Designing an antibody Fv against a glutaredoxin domain-containing protein

Target sequence: MATKIVIYTGNSCPKCKRAKEMLKNCPVEVDIEELNVDEVPMHRQVLTKVYESNTLPTFIIGGNVYRGFDENIGKIMEVLGL

Starting Fv, numbered sequentially along each chain: VH: QVQLQESGPGLVKPSETLSLTCTVSGGSVISKRYFWGWIRQPPGKGLEWIGSIFVAEDTDYNPSLKSRVTISVDTSKNQFSLKMNSMTAADTAVYYCARKTAPIYDKENYHYYISFDYWGQGTLVTVSS VL: QSALTQPPSVSGAPGQRVAISCTGSSANFGANSYFHWYQQLPRTAPKLLIYGTKLRASGVPDRFSGSQSGTSASLVITGLQPEDEADYFCQSYDKSLKAPVFGTGTKVTVL

All structures and outcomes here were computed by prediction rather than measured.

1. The variant combining VH Y105->D and VL K98->G was predicted to lose much of its affinity. In CDR-H3, VH Y105 had packed against target V6 and L35 and hydrogen-bonded to target E33. Aspartate gave these up, keeping the backbone bond to target Y51 and meeting target I60. In CDR-L3, glycine lost the lysine's hold on target P41 and the D38 backbone. Either burying a charge or removing the lysine could have been responsible.

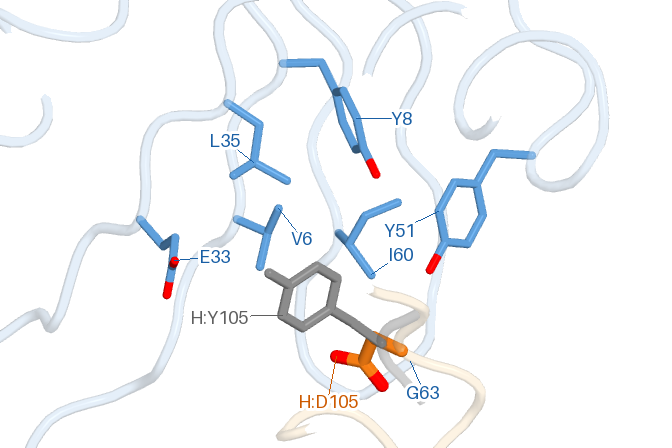
VH Y105->D near target V6, E33, L35 and Y51, with the old side chain gray, the new one orange and target residues blue. Dashes in these pictures mark polar contacts in a single prediction; the discussion ignores those that don't recur across predictions.

2. The VH F35->V variant was modelled to bind about as well as the baseline, still the starting design. This CDR-H1 ring had covered target M42, Q45 and V46, whereas valine reached only M42. New packing by VH F54, P103 and Y112 may have compensated.

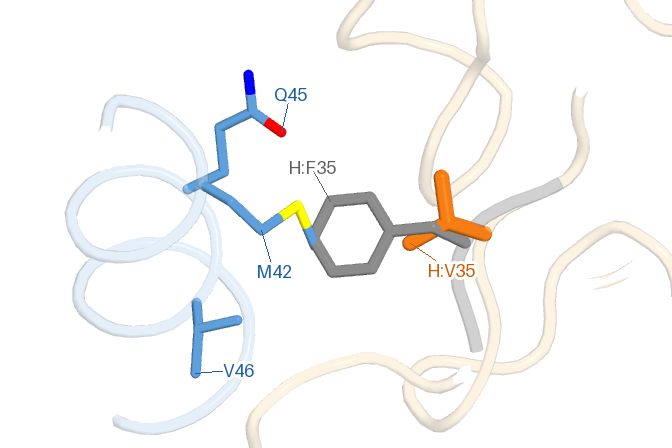
VH F35->V beside target M42, Q45 and V46.

3. With VH Y110->L, engagement of the target was expected to be preserved. The CDR-H3 tyrosine had rested against target K4, and leucine found no stable partner, suggesting that this contact contributed little.

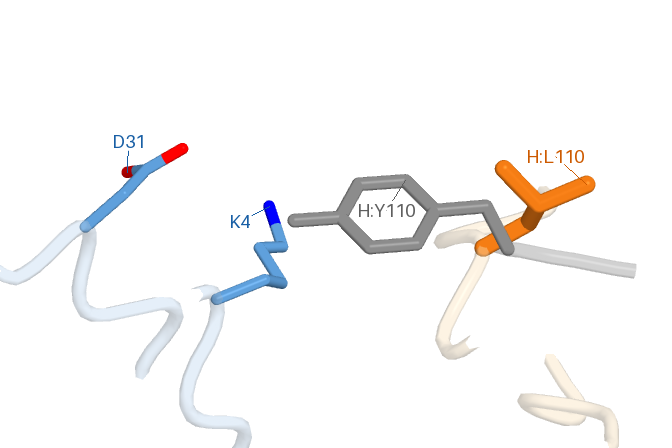
VH Y110->L near target K4 and D31.

4. Combining VH F35->L and VH D58->N brought a large predicted loss of affinity. VH F35 had packed on the target helix around M42 and V46, while VH D58 in CDR-H2 had formed a salt bridge with target K49. Asparagine lacks the charge for that bridge, but the complex could not be modelled with confidence, so the cause remained uncertain.

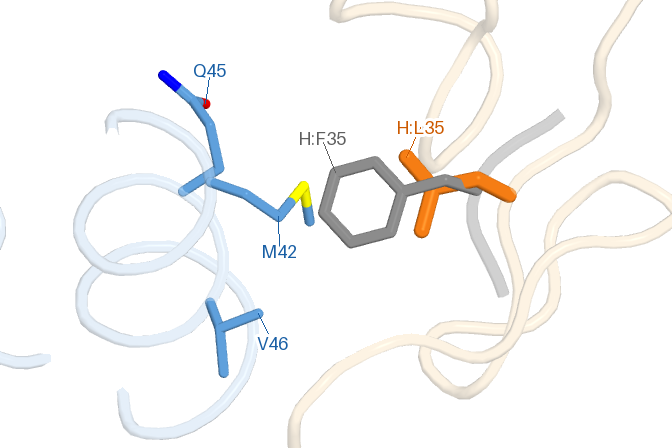
VH F35->L with target M42, Q45 and V46.

5. The VH Y105->F variant was predicted to bind better and became the baseline. Phenylalanine retained the packing on target V6 and L35 and the backbone bond to target Y51. Removing the hydroxyl ended its hydrogen bond to target E33, which paired with VH Y113 instead. A wholly nonpolar ring probably suited this hydrophobic patch of the target's sheet.

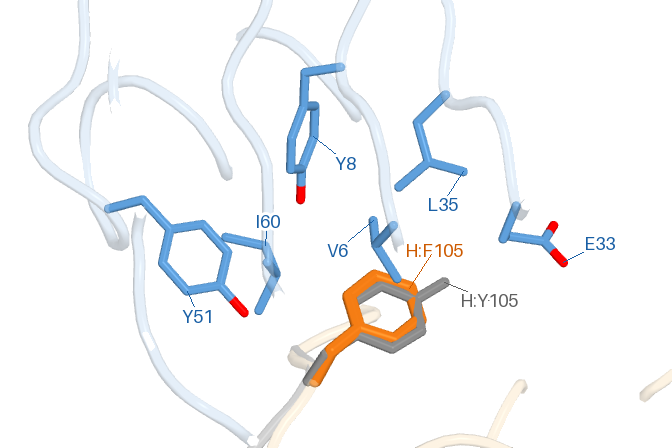
VH Y105->F among target V6, E33, L35, Y51 and I60.

6. If the binder took on VH F54->Y, its modelled engagement stayed about the same. Both rings at this CDR-H2 position lay against target Q45, V46 and K49. Tyrosine lost contact with target V50, which VH K32 picked up, and the added hydroxyl offered no evident benefit.

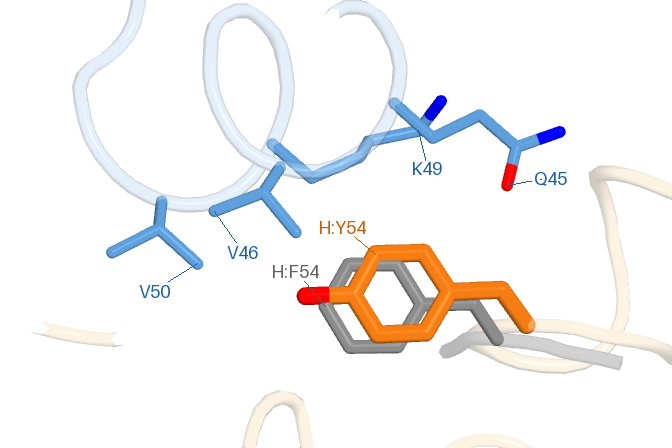
VH F54->Y against target Q45, V46, K49 and V50.

7. The variant with VH P103->L and VH D106->G, both in CDR-H3, lost considerable affinity in the prediction. Proline had packed on target M42 and V46, whereas leucine met V46 and Y51. The aspartate had only grazed target G63, and glycine made no lasting contact. Nearby, VH I104 lost target V50 and VH F105 lost target V6, suggesting that added bulk, added flexibility or both had unsettled the loop.

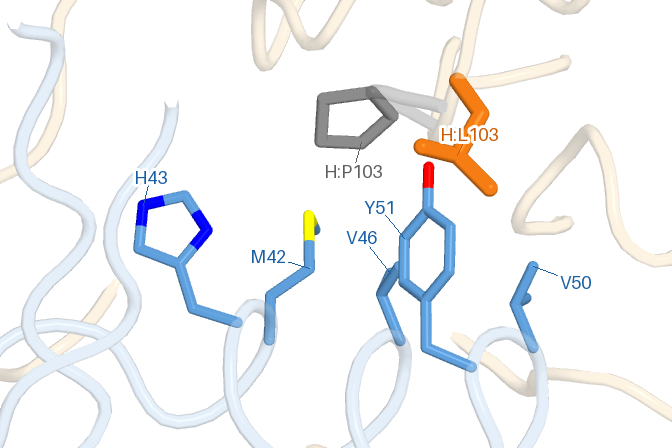
VH P103->L near target M42, V46, V50 and Y51.

8. The VL Y93->V variant was computed to bind about as well as the baseline. Valine packed on target V40 as the CDR-L3 tyrosine had, so a ring seemed unnecessary. Elsewhere, VH D58 exchanged its salt bridge with target K49 for a hydrogen bond to target Q45.

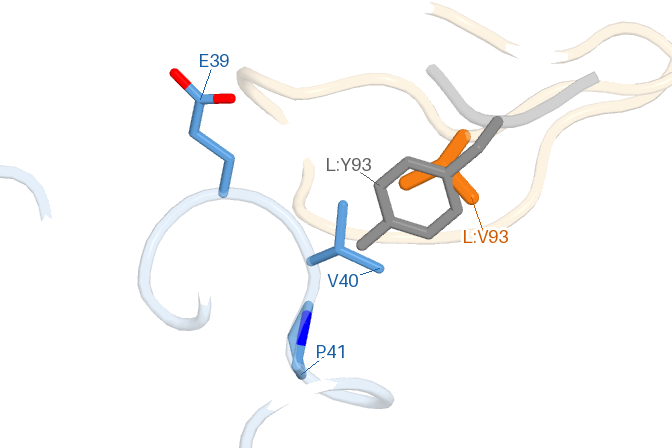
VL Y93->V beside target E39, V40 and P41.

9. With VH F54->V and VH D106->N, engagement was expected to be severely impaired. The ring had spanned target Q45, V46, K49 and V50, but valine reached only Q45, and VH K32 lost its bond to the target K49 backbone. Asparagine, like the aspartate before it, merely brushed target G63. The missing ring was the likelier cause, although neither mutation was tested alone.

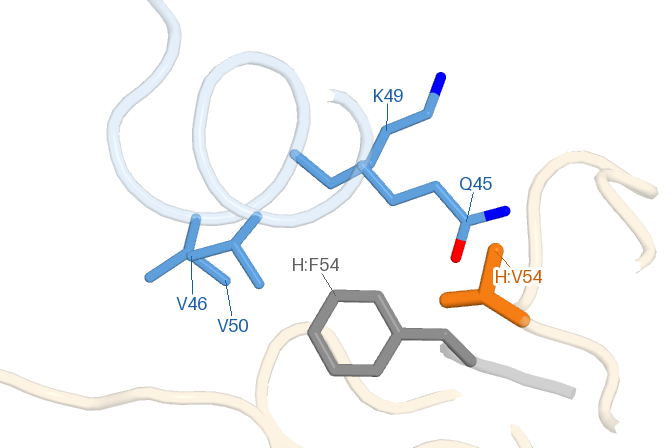
VH F54->V beside target Q45, V46, K49 and V50.

10. The VH D60->N variant gained predicted affinity and became the baseline, with VH F105 carried forward. The CDR-H2 aspartate had made only glancing contact with target P41 and Q45, whereas asparagine hydrogen-bonded to Q45. A neutral amide can both donate and accept hydrogen bonds and is cheaper to bury than a carboxylate, which may have outweighed the packing lost by VH F35, F54 and E57.

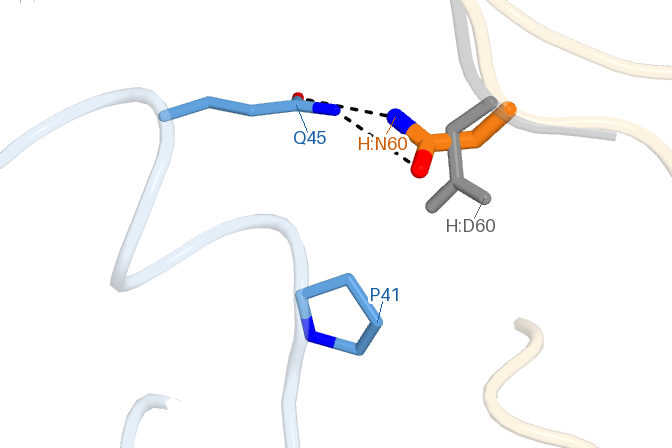
VH D60->N near target P41 and Q45.

11. The VL Y34->K variant was predicted to bind much like the baseline. The CDR-L1 tyrosine had hydrogen-bonded to target E33. Lysine, despite its complementary charge, settled on no target residue, so the original bond appeared dispensable.

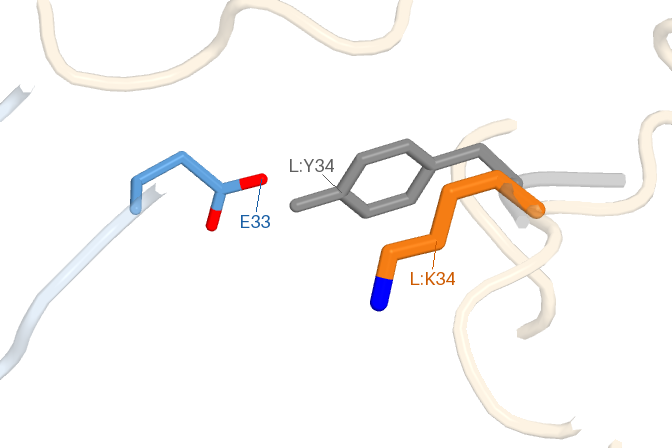
VL Y34->K near target E33.

12. When the binder took on VH F35->Q and VH Y113->N, its computed engagement was greatly impaired. Glutamine kept the ring's contact with target M42 but lost target V46, while neither residue at VH 113 in CDR-H3 held a stable target contact. Valine at VH 35 had lost V46 without penalty, so these contacts did not explain the result. Polarity beside target M42 or weaker support for CDR-H3 might have mattered.

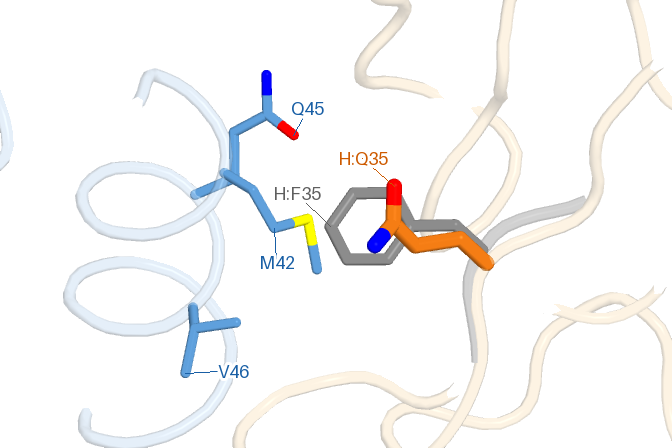
VH F35->Q beside target M42, Q45 and V46.

13. The VH H111->N variant kept its predicted affinity. This CDR-H3 histidine had hydrogen-bonded to target K4 and E33 in the starting design but had no persistent partner in the baseline. Asparagine found none either, so there was apparently little to lose.

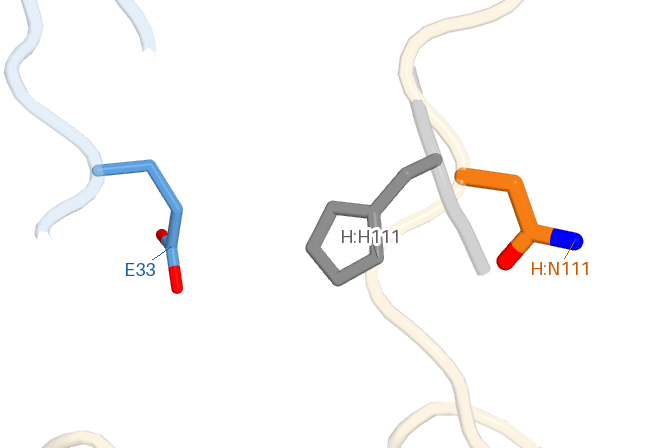
VH H111->N near target E33.

14. The variant combining VH Y112->P and VH I114->Q in CDR-H3 was modelled to bind better and became the baseline, retaining VH N60 and F105. Proline packed against target E33, where tyrosine had made no regular contact. Glutamine largely gave up isoleucine's packing on target M42, but VH W49, N60 and K100 closed around that methionine. A stiffer loop or a better seat for target M42 could explain the gain, and neither mutation could be credited alone.

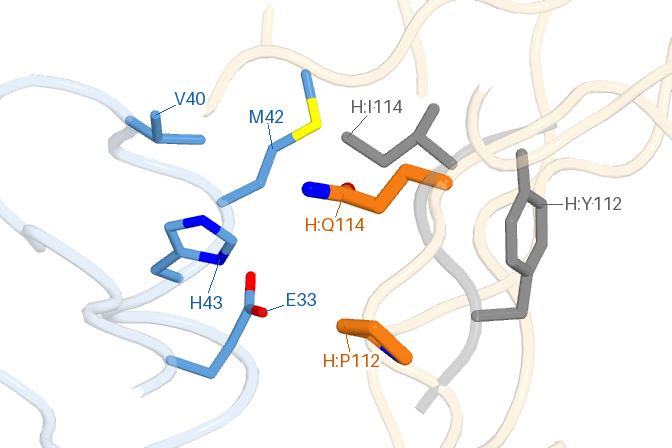
VH Y112->P and VH I114->Q near target E33, V40, M42 and H43.

15. With VH K32->R and VL Y93->D, engagement was expected to be preserved. In CDR-H1, arginine traded the lysine's bond to the target K49 backbone for packing on target V50. Aspartate lost the tyrosine's bond to the target E39 backbone and scarcely reached target V40. New contacts, including VH F54 with target V50, may have offset these losses.

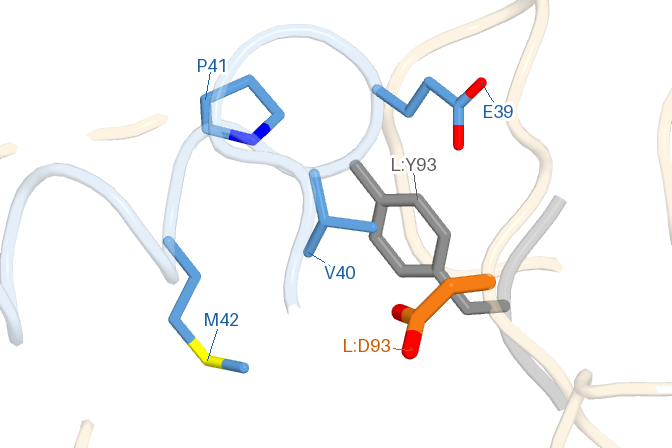
VL Y93->D near target E39, V40, P41 and M42.

16. The VH P103->A variant retained its computed affinity. In this baseline, proline only skimmed target Y8, H43, V46 and Y51, and alanine sat similarly lightly. A small side chain seemed sufficient, even without proline's rigidity.

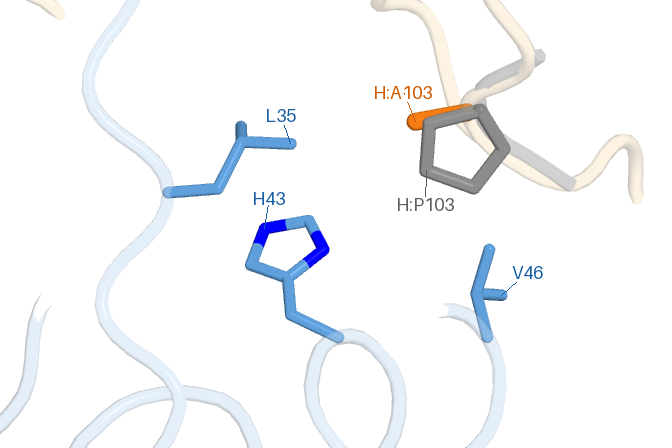
VH P103->A near target L35, H43 and V46.

17. The variant with VH F105->Y and VH Q114->E was predicted to bind worse. Tyrosine kept the ring's contacts with target V6, L35, I60 and Y51 and added packing on target E33. Glutamate pressed against target M42, which glutamine had only brushed, and VH W49, N60 and K100 lost their hold on it. The restored hydroxyl, disfavored in candidate 5, and the charge beside the methionine were both plausible causes.

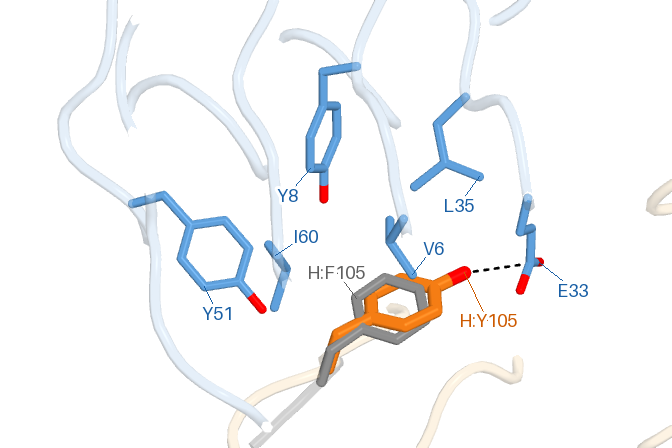
VH F105->Y among target V6, E33, L35, Y51 and I60.

The best design was candidate 14, which carried VH D60->N, Y105->F, Y112->P and I114->Q and was predicted to bind far better than the start, with a confidently modelled interface.

Final Fv: VH: QVQLQESGPGLVKPSETLSLTCTVSGGSVISKRYFWGWIRQPPGKGLEWIGSIFVAEDTNYNPSLKSRVTISVDTSKNQFSLKMNSMTAADTAVYYCARKTAPIFDKENYHPYQSFDYWGQGTLVTVSS VL: QSALTQPPSVSGAPGQRVAISCTGSSANFGANSYFHWYQQLPRTAPKLLIYGTKLRASGVPDRFSGSQSGTSASLVITGLQPEDEADYFCQSYDKSLKAPVFGTGTKVTVL

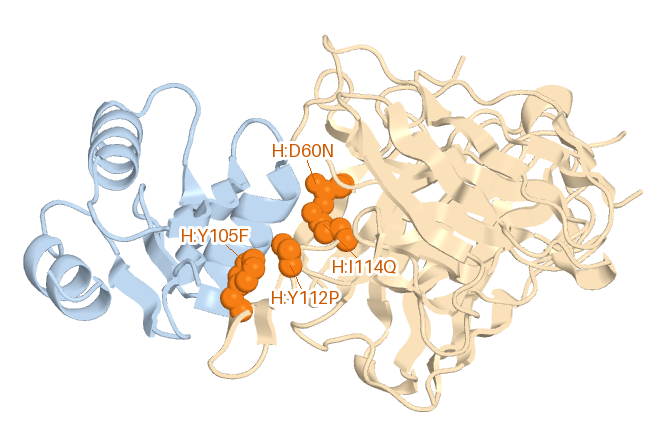
The final complex, with the target pale blue, the binder pale orange and side chains that differ from the start as orange spheres.

For this target, the predictions favored nonpolar packing on both its sheet and its helix. The sheet patch of target V6, L35 and I60 was best served by phenylalanine at VH 105, with a backbone bond to target Y51. The helical face around target Q45, V46 and K49 suited an aromatic ring at VH 54 and a neutral amide at VH 60, alongside VH E57 and D58, which paired with target K49. Target M42 was enclosed by neighbors including VH F35, where valine also served. In CDR-H3, the predictions favored VH P112 and Q114 as a pair and accepted proline or alanine at VH 103. VH 110 and 111 and VL 34 and 93 tolerated the substitutions tried.

The changes to avoid were inferred less securely, because every predicted loss involved paired mutations. The main suspects were acidic residues at VH 105 or 114, a small residue at VH 54, a bulky one at VH 103, a polar one at VH 35, and removal of the charge at VH 58.